# Reading an Antibody Interface on a Halorussus VOC Family Protein

A lone tryptophan sits in a loop of the target, a VOC family protein from Halorussus. It belongs to a site that combines hydrophobic side chains on strands with many aspartates and glutamates. The binder is an antibody Fv, made of a VH and a VL domain. Every structure and binding outcome here is a computational prediction, and none was measured.

Target sequence: MELREVAIFTDDVLTTTKFYERVVGEPEVAEESMALFDVEGVEVLVHETYDPVPGDLPCEDHYTFAVADVDEAFARLSETNLSVHREPADYDWGRSAYLRHPDGRIVEITSA

Starting Fv: VH: QVQLQESGPGLVKPSETLSLTCTVSGFQVKYFDHHWVRQAPGKGLEWLGVIKFRSGTVYNTPFTSRLTISVDTSKNQFSLKLSSVTAADTAVYYCARAELRALQHWGQGTLVTVSS VL: EIVLTQSPDFQSVTPKEKVTITCRASQSVGSNLHWYQQKPDQSPKLLIKHASTLASGIPSRFSGSGSGTDFTLTINSLEAEDAATYYCQQSYGNLGTFGQGTKLEIK

Computed backbone of the complex, before any changes:
């Protein structure tokens, strides 16, 4: 399991991008609606908010961990008292599952 | 430099499926919302739908049964399929990328004619 | 469904005049209203986003105002190059509906 991405959603992409630029250095990509930073192989994505439709993921900041087998990792985790936000499913970015921390935060587990 | 380019057949027979591809450069397609808009000759702009960043699609109501918008991240492309076309589907078709929900970047448009 | 109605459909105007185009939404869209310019045989170009924010590279003679259901695009000193068709578009509720368009001609 490895940390793959940190996603940050904001209504003020330019200000947030300038902040992270001072903290971690120049972004690989910077636009009005998103910026992408590479921090030691971890992607830090700054992205505009979006309005989800039924079935979409909520627009919420989260960490993404890559694993070799999402279903196997999810099966192991469901033996614990974890809150499931989304069971493993196929998306256009890969197979992913989503867990919810008791404080409301989301963690994504995605295929490598 | 952000660029979008529509491609596909310029002539489609009635009852067949209209299929277009938007090839993008200067950005990765997976990070943005992508729209299709069309304009019949001499008419106004008609919004067809959107494929949203990390989410599904939303189609304009008249097209919900005929329209499919999809993305191919490995090819850096997104696509439109419109089934069961008639002469009323003759139009210039535009692909566009949204920023902050506004359509900031547009392709040049491609004319698709539906005729026997 | 949200219907956008522009007024007027057509206007013949003299250079240096102030031109006002209106867009009325059938229900509130907040500030989720954008304006586009389209010249013959060209792609649309974003002028104003979110009711009142000037898009990058757009001359300051263009401005937008309004919220909710009533919106206005203003050209404060019309130039000959502003002859075009203008569209409003709403983005409320994941939609992208356009108004019917307003054609400006220079006289």
């Amino acid at each position: 399991m490895e940390l793959r991405e940190v996603a940050i959603f904001t209504d003020d992409v330019l200000t947030t991008t300038k902040f992270y630029e001072r903290v971690v250095g120049e972004p690989e990509v910077a636009e009005e609606s998103m910026a992408l930073f590479d921090v030691e192989g971890v992607e830090v994505l700054v992205h505009e908010t979006y309005d989800p439709v039924p079935g979409d993921l909520p627009c919420e900041d989260h960490y993404t961990f890559a694993v070799a087998d999402v279903d196997e990792a999810f099966a192991r985790l469901s033996e614990t008292n974890l809150s499931v936000h989304r069971e493993p499913a196929d998306y256009d970015w890969g197979r992913s599952a989503y867990l919810r921390h008791p404080d409301g935060r989301i963690v994504e587990i995605t295929s490598a | 430099q952000v660029q979008l380019q529509e491609s596909g057949p310029g002539l489609v027979k009635p009852s067949e499926t209209l299929s277009l591809t938007c090839t993008v450069s200067g950005f990765q397609v997976k990070y943005f919302d992508h729209h299709w808009v069309r304009q019949a000759p001499g008419k106004g702009l008609e919004w067809l739908g959107v494929i949203k960043f990390r989410s599904g699609t939303v189609y304009n109501t008249p097209f919900t049964s005929r329209l499919t918008i999809s993305v191919d991240t490995s090819k850096n492309q997104f696509s439109l399929k419109l089934s069961s076309v008639t002469a009323a589907d003759t139009a210039v078709y535009y692909c566009a990328r949204a920023e902050l929900r506004a359509l900031q970047h547009w392709g040049q448009g491609t004319l698709v004619t539906v005729s026997s | 469904e949200i219907v956008l109605t522009q007024s007027p459909d057509f206007q013949s105007v003299t250079p240096k005049e102030k031109v006002t185009i209106t867009c009325r939404a059938s229900q509130s869209v907040g500030s989720n209203l954008h304006w586009y310019q389209q010249k013959p045989d060209q792609s649309p170009k974003l002028l104003i986003k979110h009711a009142s924010t000037l898009a990058s590279g757009i001359p300051s003679r263009f401005s937008g105002s309004g919220s909710g259901t009533d919106f206005t695009l203003t050209i404060n000193s019309l130039e000959a190059e502003d002859a075009a068709t203008y569209y409003c578009q709403q983005s409320y509720g994941n939609l992208g509906t356009f108004g019917q368009g307003t054609k400006l001609e220079i006289k």

Numbering is sequential along each chain and follows no antibody scheme. Binder residues are marked VH or VL, and unmarked residues belong to the target. Each candidate is built on the baseline, the best design up to that point.

## Candidate 1

Q: Would you expect VH F27K+F32L to loosen this binder's hold on the target?

A: No, the predicted hold is about the same, and the baseline stays. In CDR-H1, VH Phe27 only grazes target Glu31, whereas lysine forms a salt bridge with it and a hydrogen bond to the Ala30 backbone. VH Leu32 rests against Glu31 and Met34, as the phenylalanine does.

The pose also shifts. VH Tyr31 gains Val29, VH Arg54 pairs with Glu43, and the VH Gly56 backbone bonds to Asp92. In exchange, VH Tyr31 loses Leu45 and His47, and VH Lys52 loses its bond to the Asp51 backbone. The gains and losses seem to cancel.

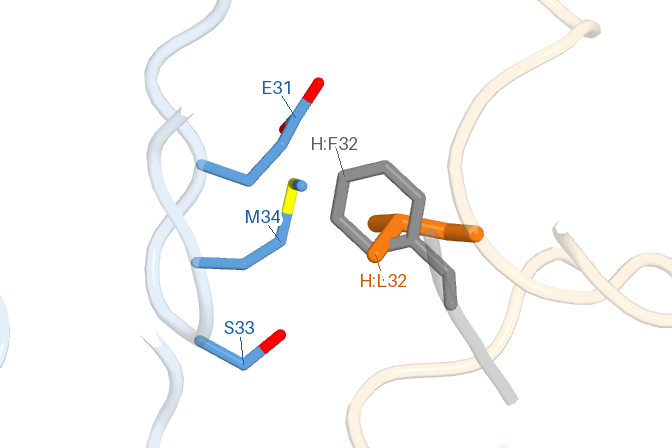
VH F32L is shown with the old side chain in gray, the new one in orange, and target Glu31, Ser33 and Met34 in blue. Only one of the repeated predictions is pictured each time, with dashes for its possible hydrogen bonds; the description keeps to bonds found in a majority of the models.

## Candidate 2

Q: Where does the VH Y31L+E99N variant stand relative to the baseline in binding the target?

A: Far behind, by prediction, so it is dropped. In the baseline, VH Tyr31 lies across Met34, Leu36 and Leu45, and its backbone bonds to His47. VH Glu99, in CDR-H3, touches Ser33 and sits near the like charges of Glu31 and Glu32. The variant cannot be placed reliably. Leucine may cover the hydrophobic strand surface less well than a ring, though the asparagine could also contribute.

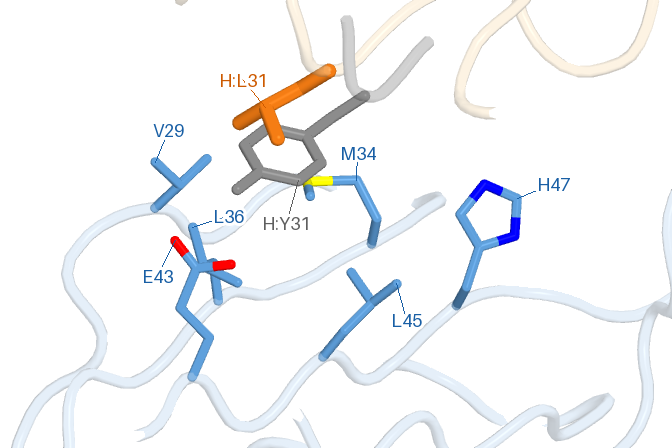
VH Y31L is shown with target Val29, Met34, Leu36, Leu45 and His47.

## Candidate 3

Q: Could you check whether VH F27P+Y31G+F53G gives the target a stronger partner than the baseline?

A: No, it gives a far weaker predicted partner and is discarded. VH Phe53, in CDR-H2, normally nestles against Phe9, Leu45, His47 and Tyr50, adjoining the patch under VH Tyr31. The glycines remove both rings, while proline restricts the CDR-H1 backbone. No dependable complex emerges, plausibly because so much hydrophobic packing is gone.

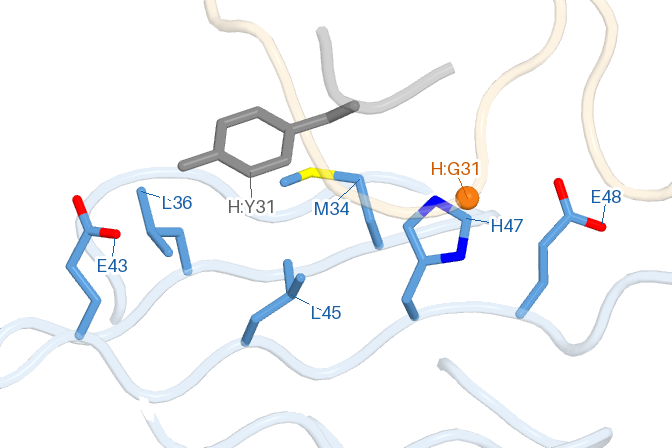
VH Y31G is overlaid on the baseline pose beside target Met34, Leu36, Leu45 and His47.

## Candidate 4

Q: Plainly, does VH F27L+F53A+L100R help or harm binding?

A: It greatly harms predicted binding, and the baseline stands. VH Leu100, in CDR-H3, ordinarily leans on Ser33 and Glu48 and bonds to Glu48 through its backbone. Arginine might seem suited to that acidic neighbor, but it arrives with the loss of the VH Phe53 ring and a change at the lightly engaged VH Phe27. The variant's position is uncertain, and no single swap can be blamed.

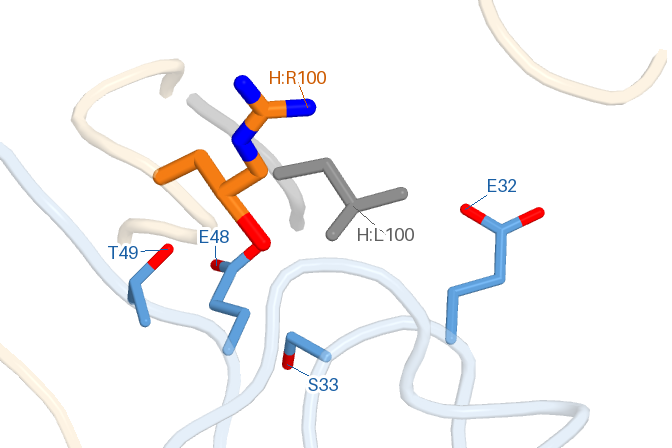
VH L100R appears with target Glu32, Ser33, Glu48 and Thr49.

## Candidate 5

Q: Consider VH K52L+R54V for the binder. Is it worth it?

A: Probably not; binding is predicted to fall sharply, so neither swap is kept. In the baseline's CDR-H2, VH Lys52 forms a salt bridge with Asp56 and bonds to the Asp51 backbone. VH Arg54 pairs with Glu5 and Glu108 while lying against Trp93, the lone tryptophan. Leucine and valine cannot pair with acids, which may explain why the Fv finds no convincing placement.

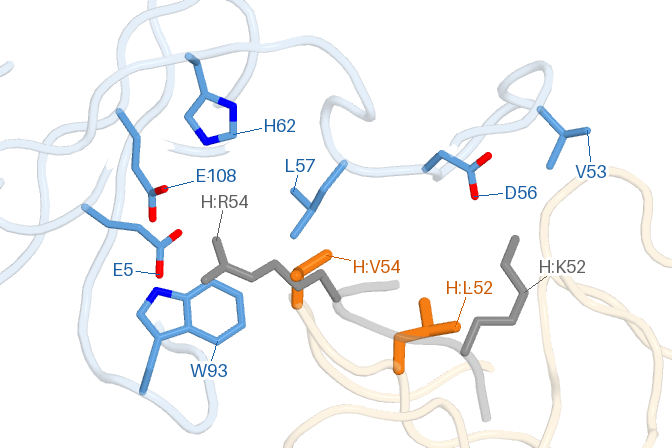
VH K52L+R54V is shown with target Glu5, Asp56, Trp93 and Glu108.

## Candidate 6

Q: Would you expect VH E99Q+R101L to loosen the binder's hold?

A: Yes, the predicted hold loosens greatly, and the baseline is unchanged. Glutamine removes a negative charge near Glu31 and Glu32, which looks helpful in principle. Leucine, however, cannot reproduce the salt bridge from VH Arg101 to Asp51 or its hydrogen bond to the Thr49 backbone. Without a trustworthy structure, the cost could lie with either CDR-H3 swap or both.

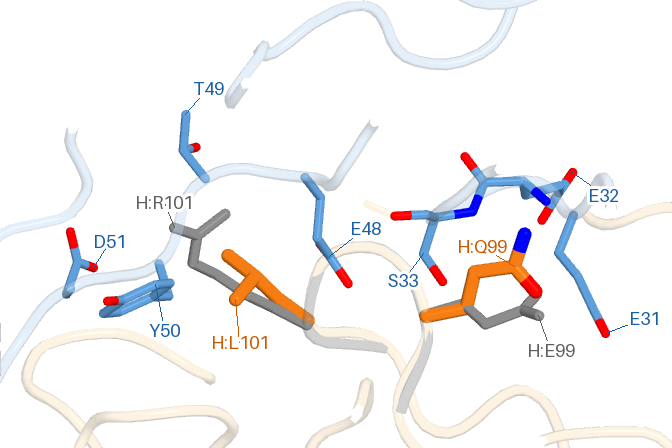
VH E99Q+R101L is overlaid on the baseline pose near target Glu31, Glu32, Thr49 and Asp51.

## Candidate 7

Q: Where does VH K52R+R101K stand relative to the baseline?

A: Ahead in predicted binding, and it becomes the baseline. VH Arg52 keeps the salt bridge to Asp56, although this model lacks the bond to the Asp51 backbone. VH Lys101 gives up the arginine's links to Thr49 and Asp51, and VL Asn94 stops pressing against Asp51. Both swaps preserve positive charge, and arginine's broad tip may suit Asp56, but the contacts alone do not explain the gain.

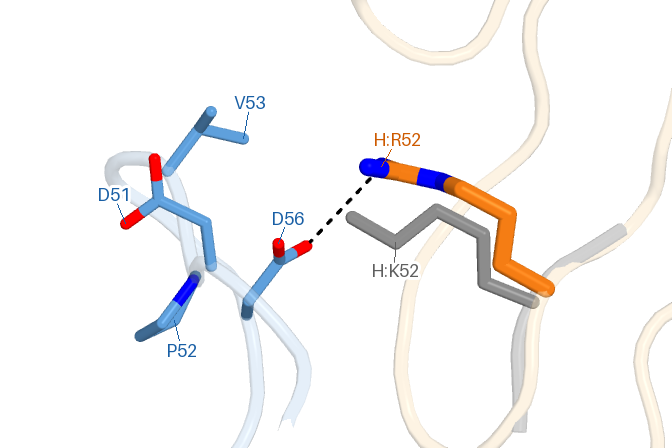
VH K52R appears with target Asp51, Pro52, Val53 and Asp56.

## Candidate 8

Q: Could you check whether VH S55A+E99D gives the target a stronger partner?

A: Yes, a stronger partner is predicted, and both swaps carry forward. In CDR-H2, VH Ala55 loses the serine's hydrogen bond to Asp56 but still touches that residue and now meets Tyr50. VH Asp99 trades the glutamate's packing against Glu32 and Ser33 for a hydrogen bond to Ser33, while staying close to Glu31. The methyl group may suit the tyrosine ring, and the shorter acid may fit Ser33 better; their shares cannot be separated.

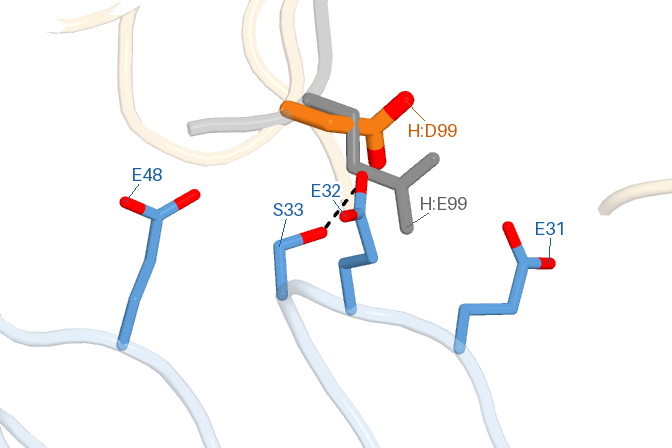
VH E99D is shown with target Glu31, Glu32, Ser33 and Glu48.

## Candidate 9

Q: In plain terms, does VH I51E+F53T+R54N help or harm binding?

A: It harms predicted binding severely and is set aside. In the baseline, VH Ile51 brushes Asp92, VH Phe53 contacts Phe9, His47 and Tyr50, and VH Arg54 engages Glu5 and Trp93. The variant has no reliable binding geometry. Losing a ring and a positive charge while adding an acid near Asp92 probably leaves CDR-H2 poorly matched to the site.

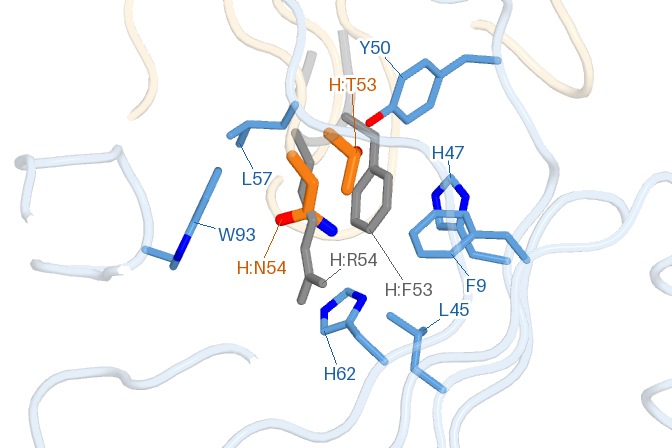
VH F53T+R54N appears with target Phe9, Leu45, His47, Tyr50 and Trp93.

## Candidate 10

Q: Suppose the binder takes VH Y31G+F32G. Is that worthwhile?

A: Probably not; a steep fall in binding is predicted, and the baseline stays. VH Tyr31 covers Met34, Leu36 and Leu45, while VH Phe32 lies against Glu31 and Met34. Glycines offer no side chains to these surfaces and probably make CDR-H1 floppier. Either effect could explain why the modelled complex is so uncertain.

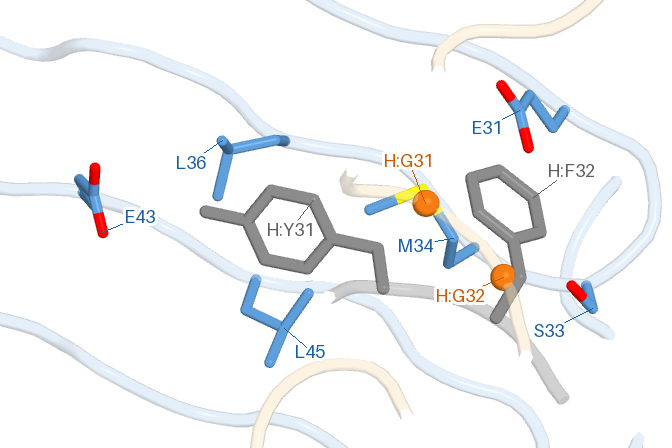
VH Y31G+F32G is shown with target Glu31, Met34, Leu36 and Leu45.

## Candidate 11

Q: Would you expect VH R52K+K101R with VL N94G to loosen the hold?

A: Yes, the predicted hold loosens, so the swaps are dropped. VH Lys52 retains the Asp56 salt bridge but lacks the bond to the Asp51 backbone that arginine makes in the current baseline. In CDR-L3, VL Gly94 loses the asparagine's bond to that same backbone. VH Arg101 reaches the Thr49 backbone, where lysine only skims Glu48. Releasing Asp51 may outweigh that gain, but the VL swap is not isolated from the two reversions.

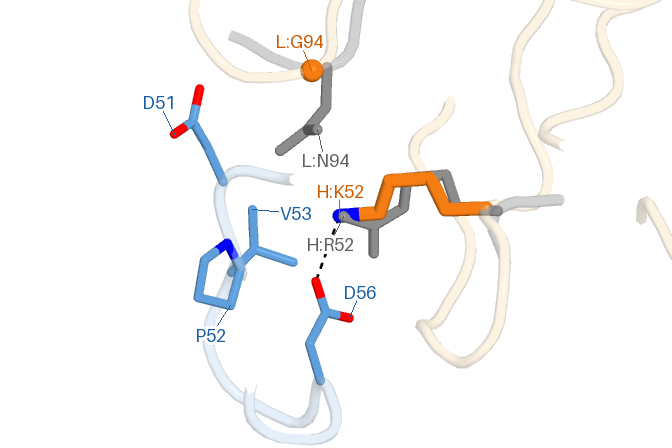
VH R52K and VL N94G appear with target Asp51, Pro52, Val53 and Asp56.

## Candidate 12

Q: Where does VH F27K+D99R+Q104H stand against the baseline?

A: Far behind in predicted binding, and it is not kept. VH Phe27 and VH Gln104 make only glancing contact with Glu31 and Glu32, respectively, while VH Asp99 bonds to Ser33. Adding positive charge here looks attractive, yet no credible pose results. The lysine is tolerated in Candidate 1, so suspicion falls more on CDR-H3, where arginine may be too long for the aspartate's place.

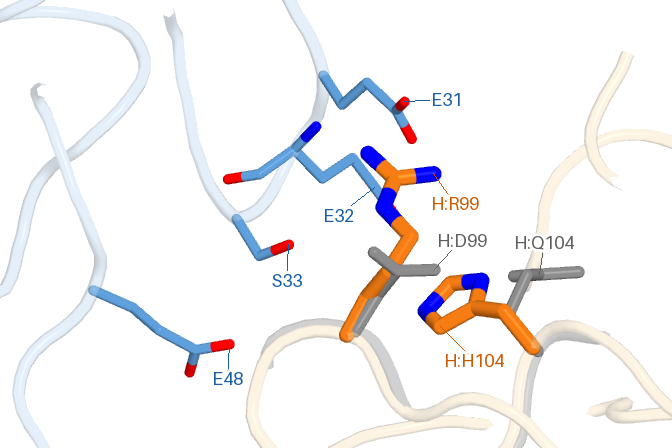
VH D99R+Q104H is overlaid on the baseline pose beside target Glu31, Glu32, Ser33 and Glu48.

## Candidate 13

Q: Does VH D99Y+L100M with VL N94G give the target a stronger partner?

A: No, a much weaker one is predicted, and the baseline holds. The swaps replace VH Asp99, which bonds to Ser33, VH Leu100, which fits against Glu32, Ser33 and Glu48, and VL Asn94, which bonds to the Asp51 backbone. Crowding by tyrosine and lost hydrogen bonds are possible causes, but the variant's placement is too doubtful to confirm them.

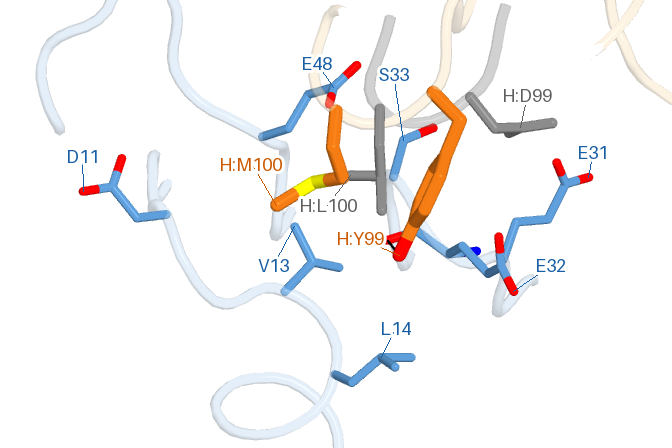
VH D99Y+L100M is shown with target Glu31, Glu32, Ser33 and Glu48.

## Candidate 14

Q: Put plainly, does VH I51L+V58I with VL S31N help or harm binding?

A: It helps predicted binding and becomes the baseline. In CDR-H2, VH Leu51 grazes Asp92 just as isoleucine does, and VH Ile58 makes a faint contact with Val53 that valine lacks. VL position 31, in CDR-L1, has no lasting target contact before or after. Elsewhere, VH Phe53 loses its packing against Tyr50. These contacts do not account for the improvement.

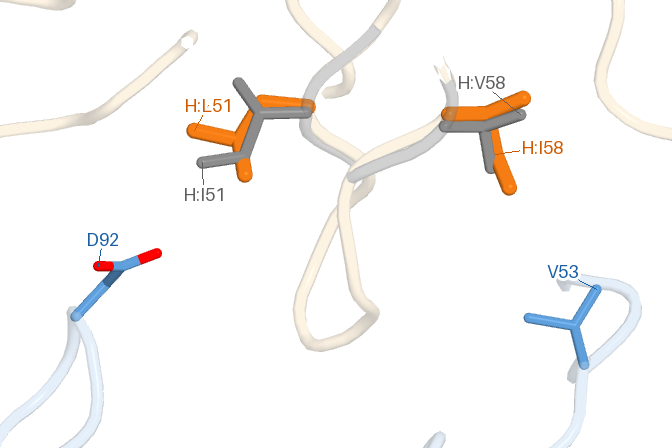
VH I51L+V58I appears with target Val53 and Asp92.

## Candidate 15

Q: Consider VH F27Y+F32H+R52Y. Is it worth making?

A: Probably not; binding is predicted to drop a long way, and the baseline remains. VH Tyr27 loses the light touch on Glu31, and VH His32 keeps Glu31 but loses Met34. VH Tyr52 rests against Tyr50, giving up the arginine's links to Asp56 and Asp51. Hydrogen bonds also vanish from VH Gly56 to Asp56, VH Thr73 to Asp92 and VH Asp99 to Ser33, while VH Asp33 comes near the like charge of Glu48. This widespread loss of polar pairing probably contributes.

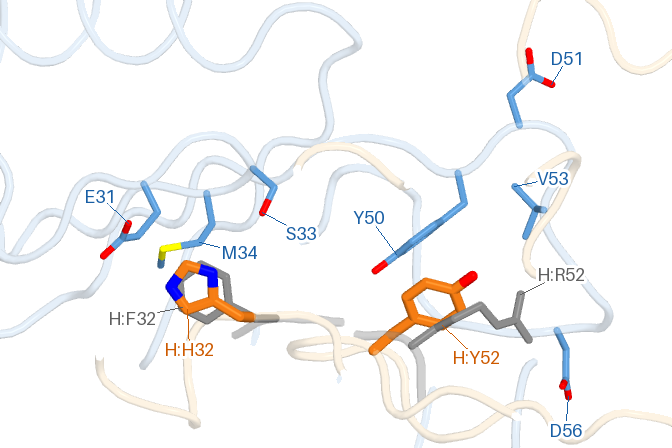
VH F32H+R52Y is shown with target Glu31, Met34, Tyr50, Asp51 and Asp56.

## What the predictions favor

The best design is Candidate 14, which carries VH I51L+K52R+S55A+V58I+E99D+R101K and VL S31N. Its interface is modelled with confidence, and its predicted binding is far better than that of the starting Fv.

Final Fv: VH: QVQLQESGPGLVKPSETLSLTCTVSGFQVKYFDHHWVRQAPGKGLEWLGVLRFRAGTIYNTPFTSRLTISVDTSKNQFSLKLSSVTAADTAVYYCARADLKALQHWGQGTLVTVSS VL: EIVLTQSPDFQSVTPKEKVTITCRASQSVGNNLHWYQQKPDQSPKLLIKHASTLASGIPSRFSGSGSGTDFTLTINSLEAEDAATYYCQQSYGNLGTFGQGTKLEIK

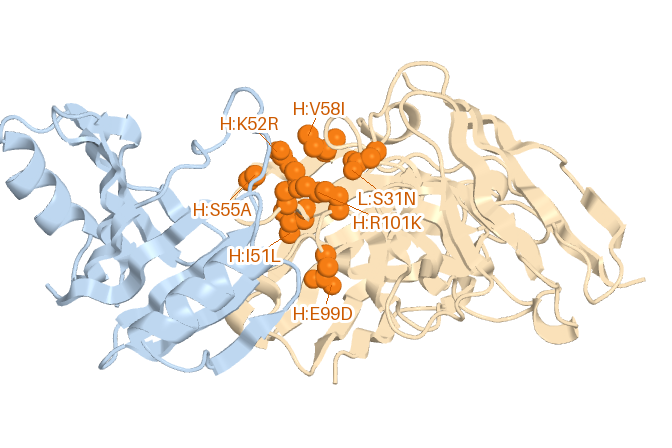
The final complex shows the target in pale blue, the binder in pale orange, and side chains that differ from the start as orange spheres.

The predictions favor aromatic cover for the target's strands: VH Tyr31 over Met34, Leu36 and Leu45, and VH Phe53 over Phe9, Leu45 and His47. VH position 32 appears to suit a hydrophobic side chain beside Met34, with leucine tolerated in one combination.

For the target's acids, they favor VH Arg52 at Asp56 and VH Arg54 at Glu5, against Trp93. VH Arg97 and VL Lys49 pair with Glu31 and Glu32, and VH framework residues Val71 and Thr73 meet Asp92, though none of these is varied. The favored design also has small VH Ala55 against Tyr50, short VH Asp99 bonded to Ser33, VH Leu100 against Glu48, and VL Asn94 bonded to the Asp51 backbone.

The predictions disfavor combinations that strip the rings from VH positions 31 and 53, remove positive charge from VH positions 52, 54 or 101, or put a bulky residue at VH position 99. Because the swaps always come in groups, each preference is an inference. The predicted gains all come from conservative swaps that preserve charge and leave the aromatic residues in place.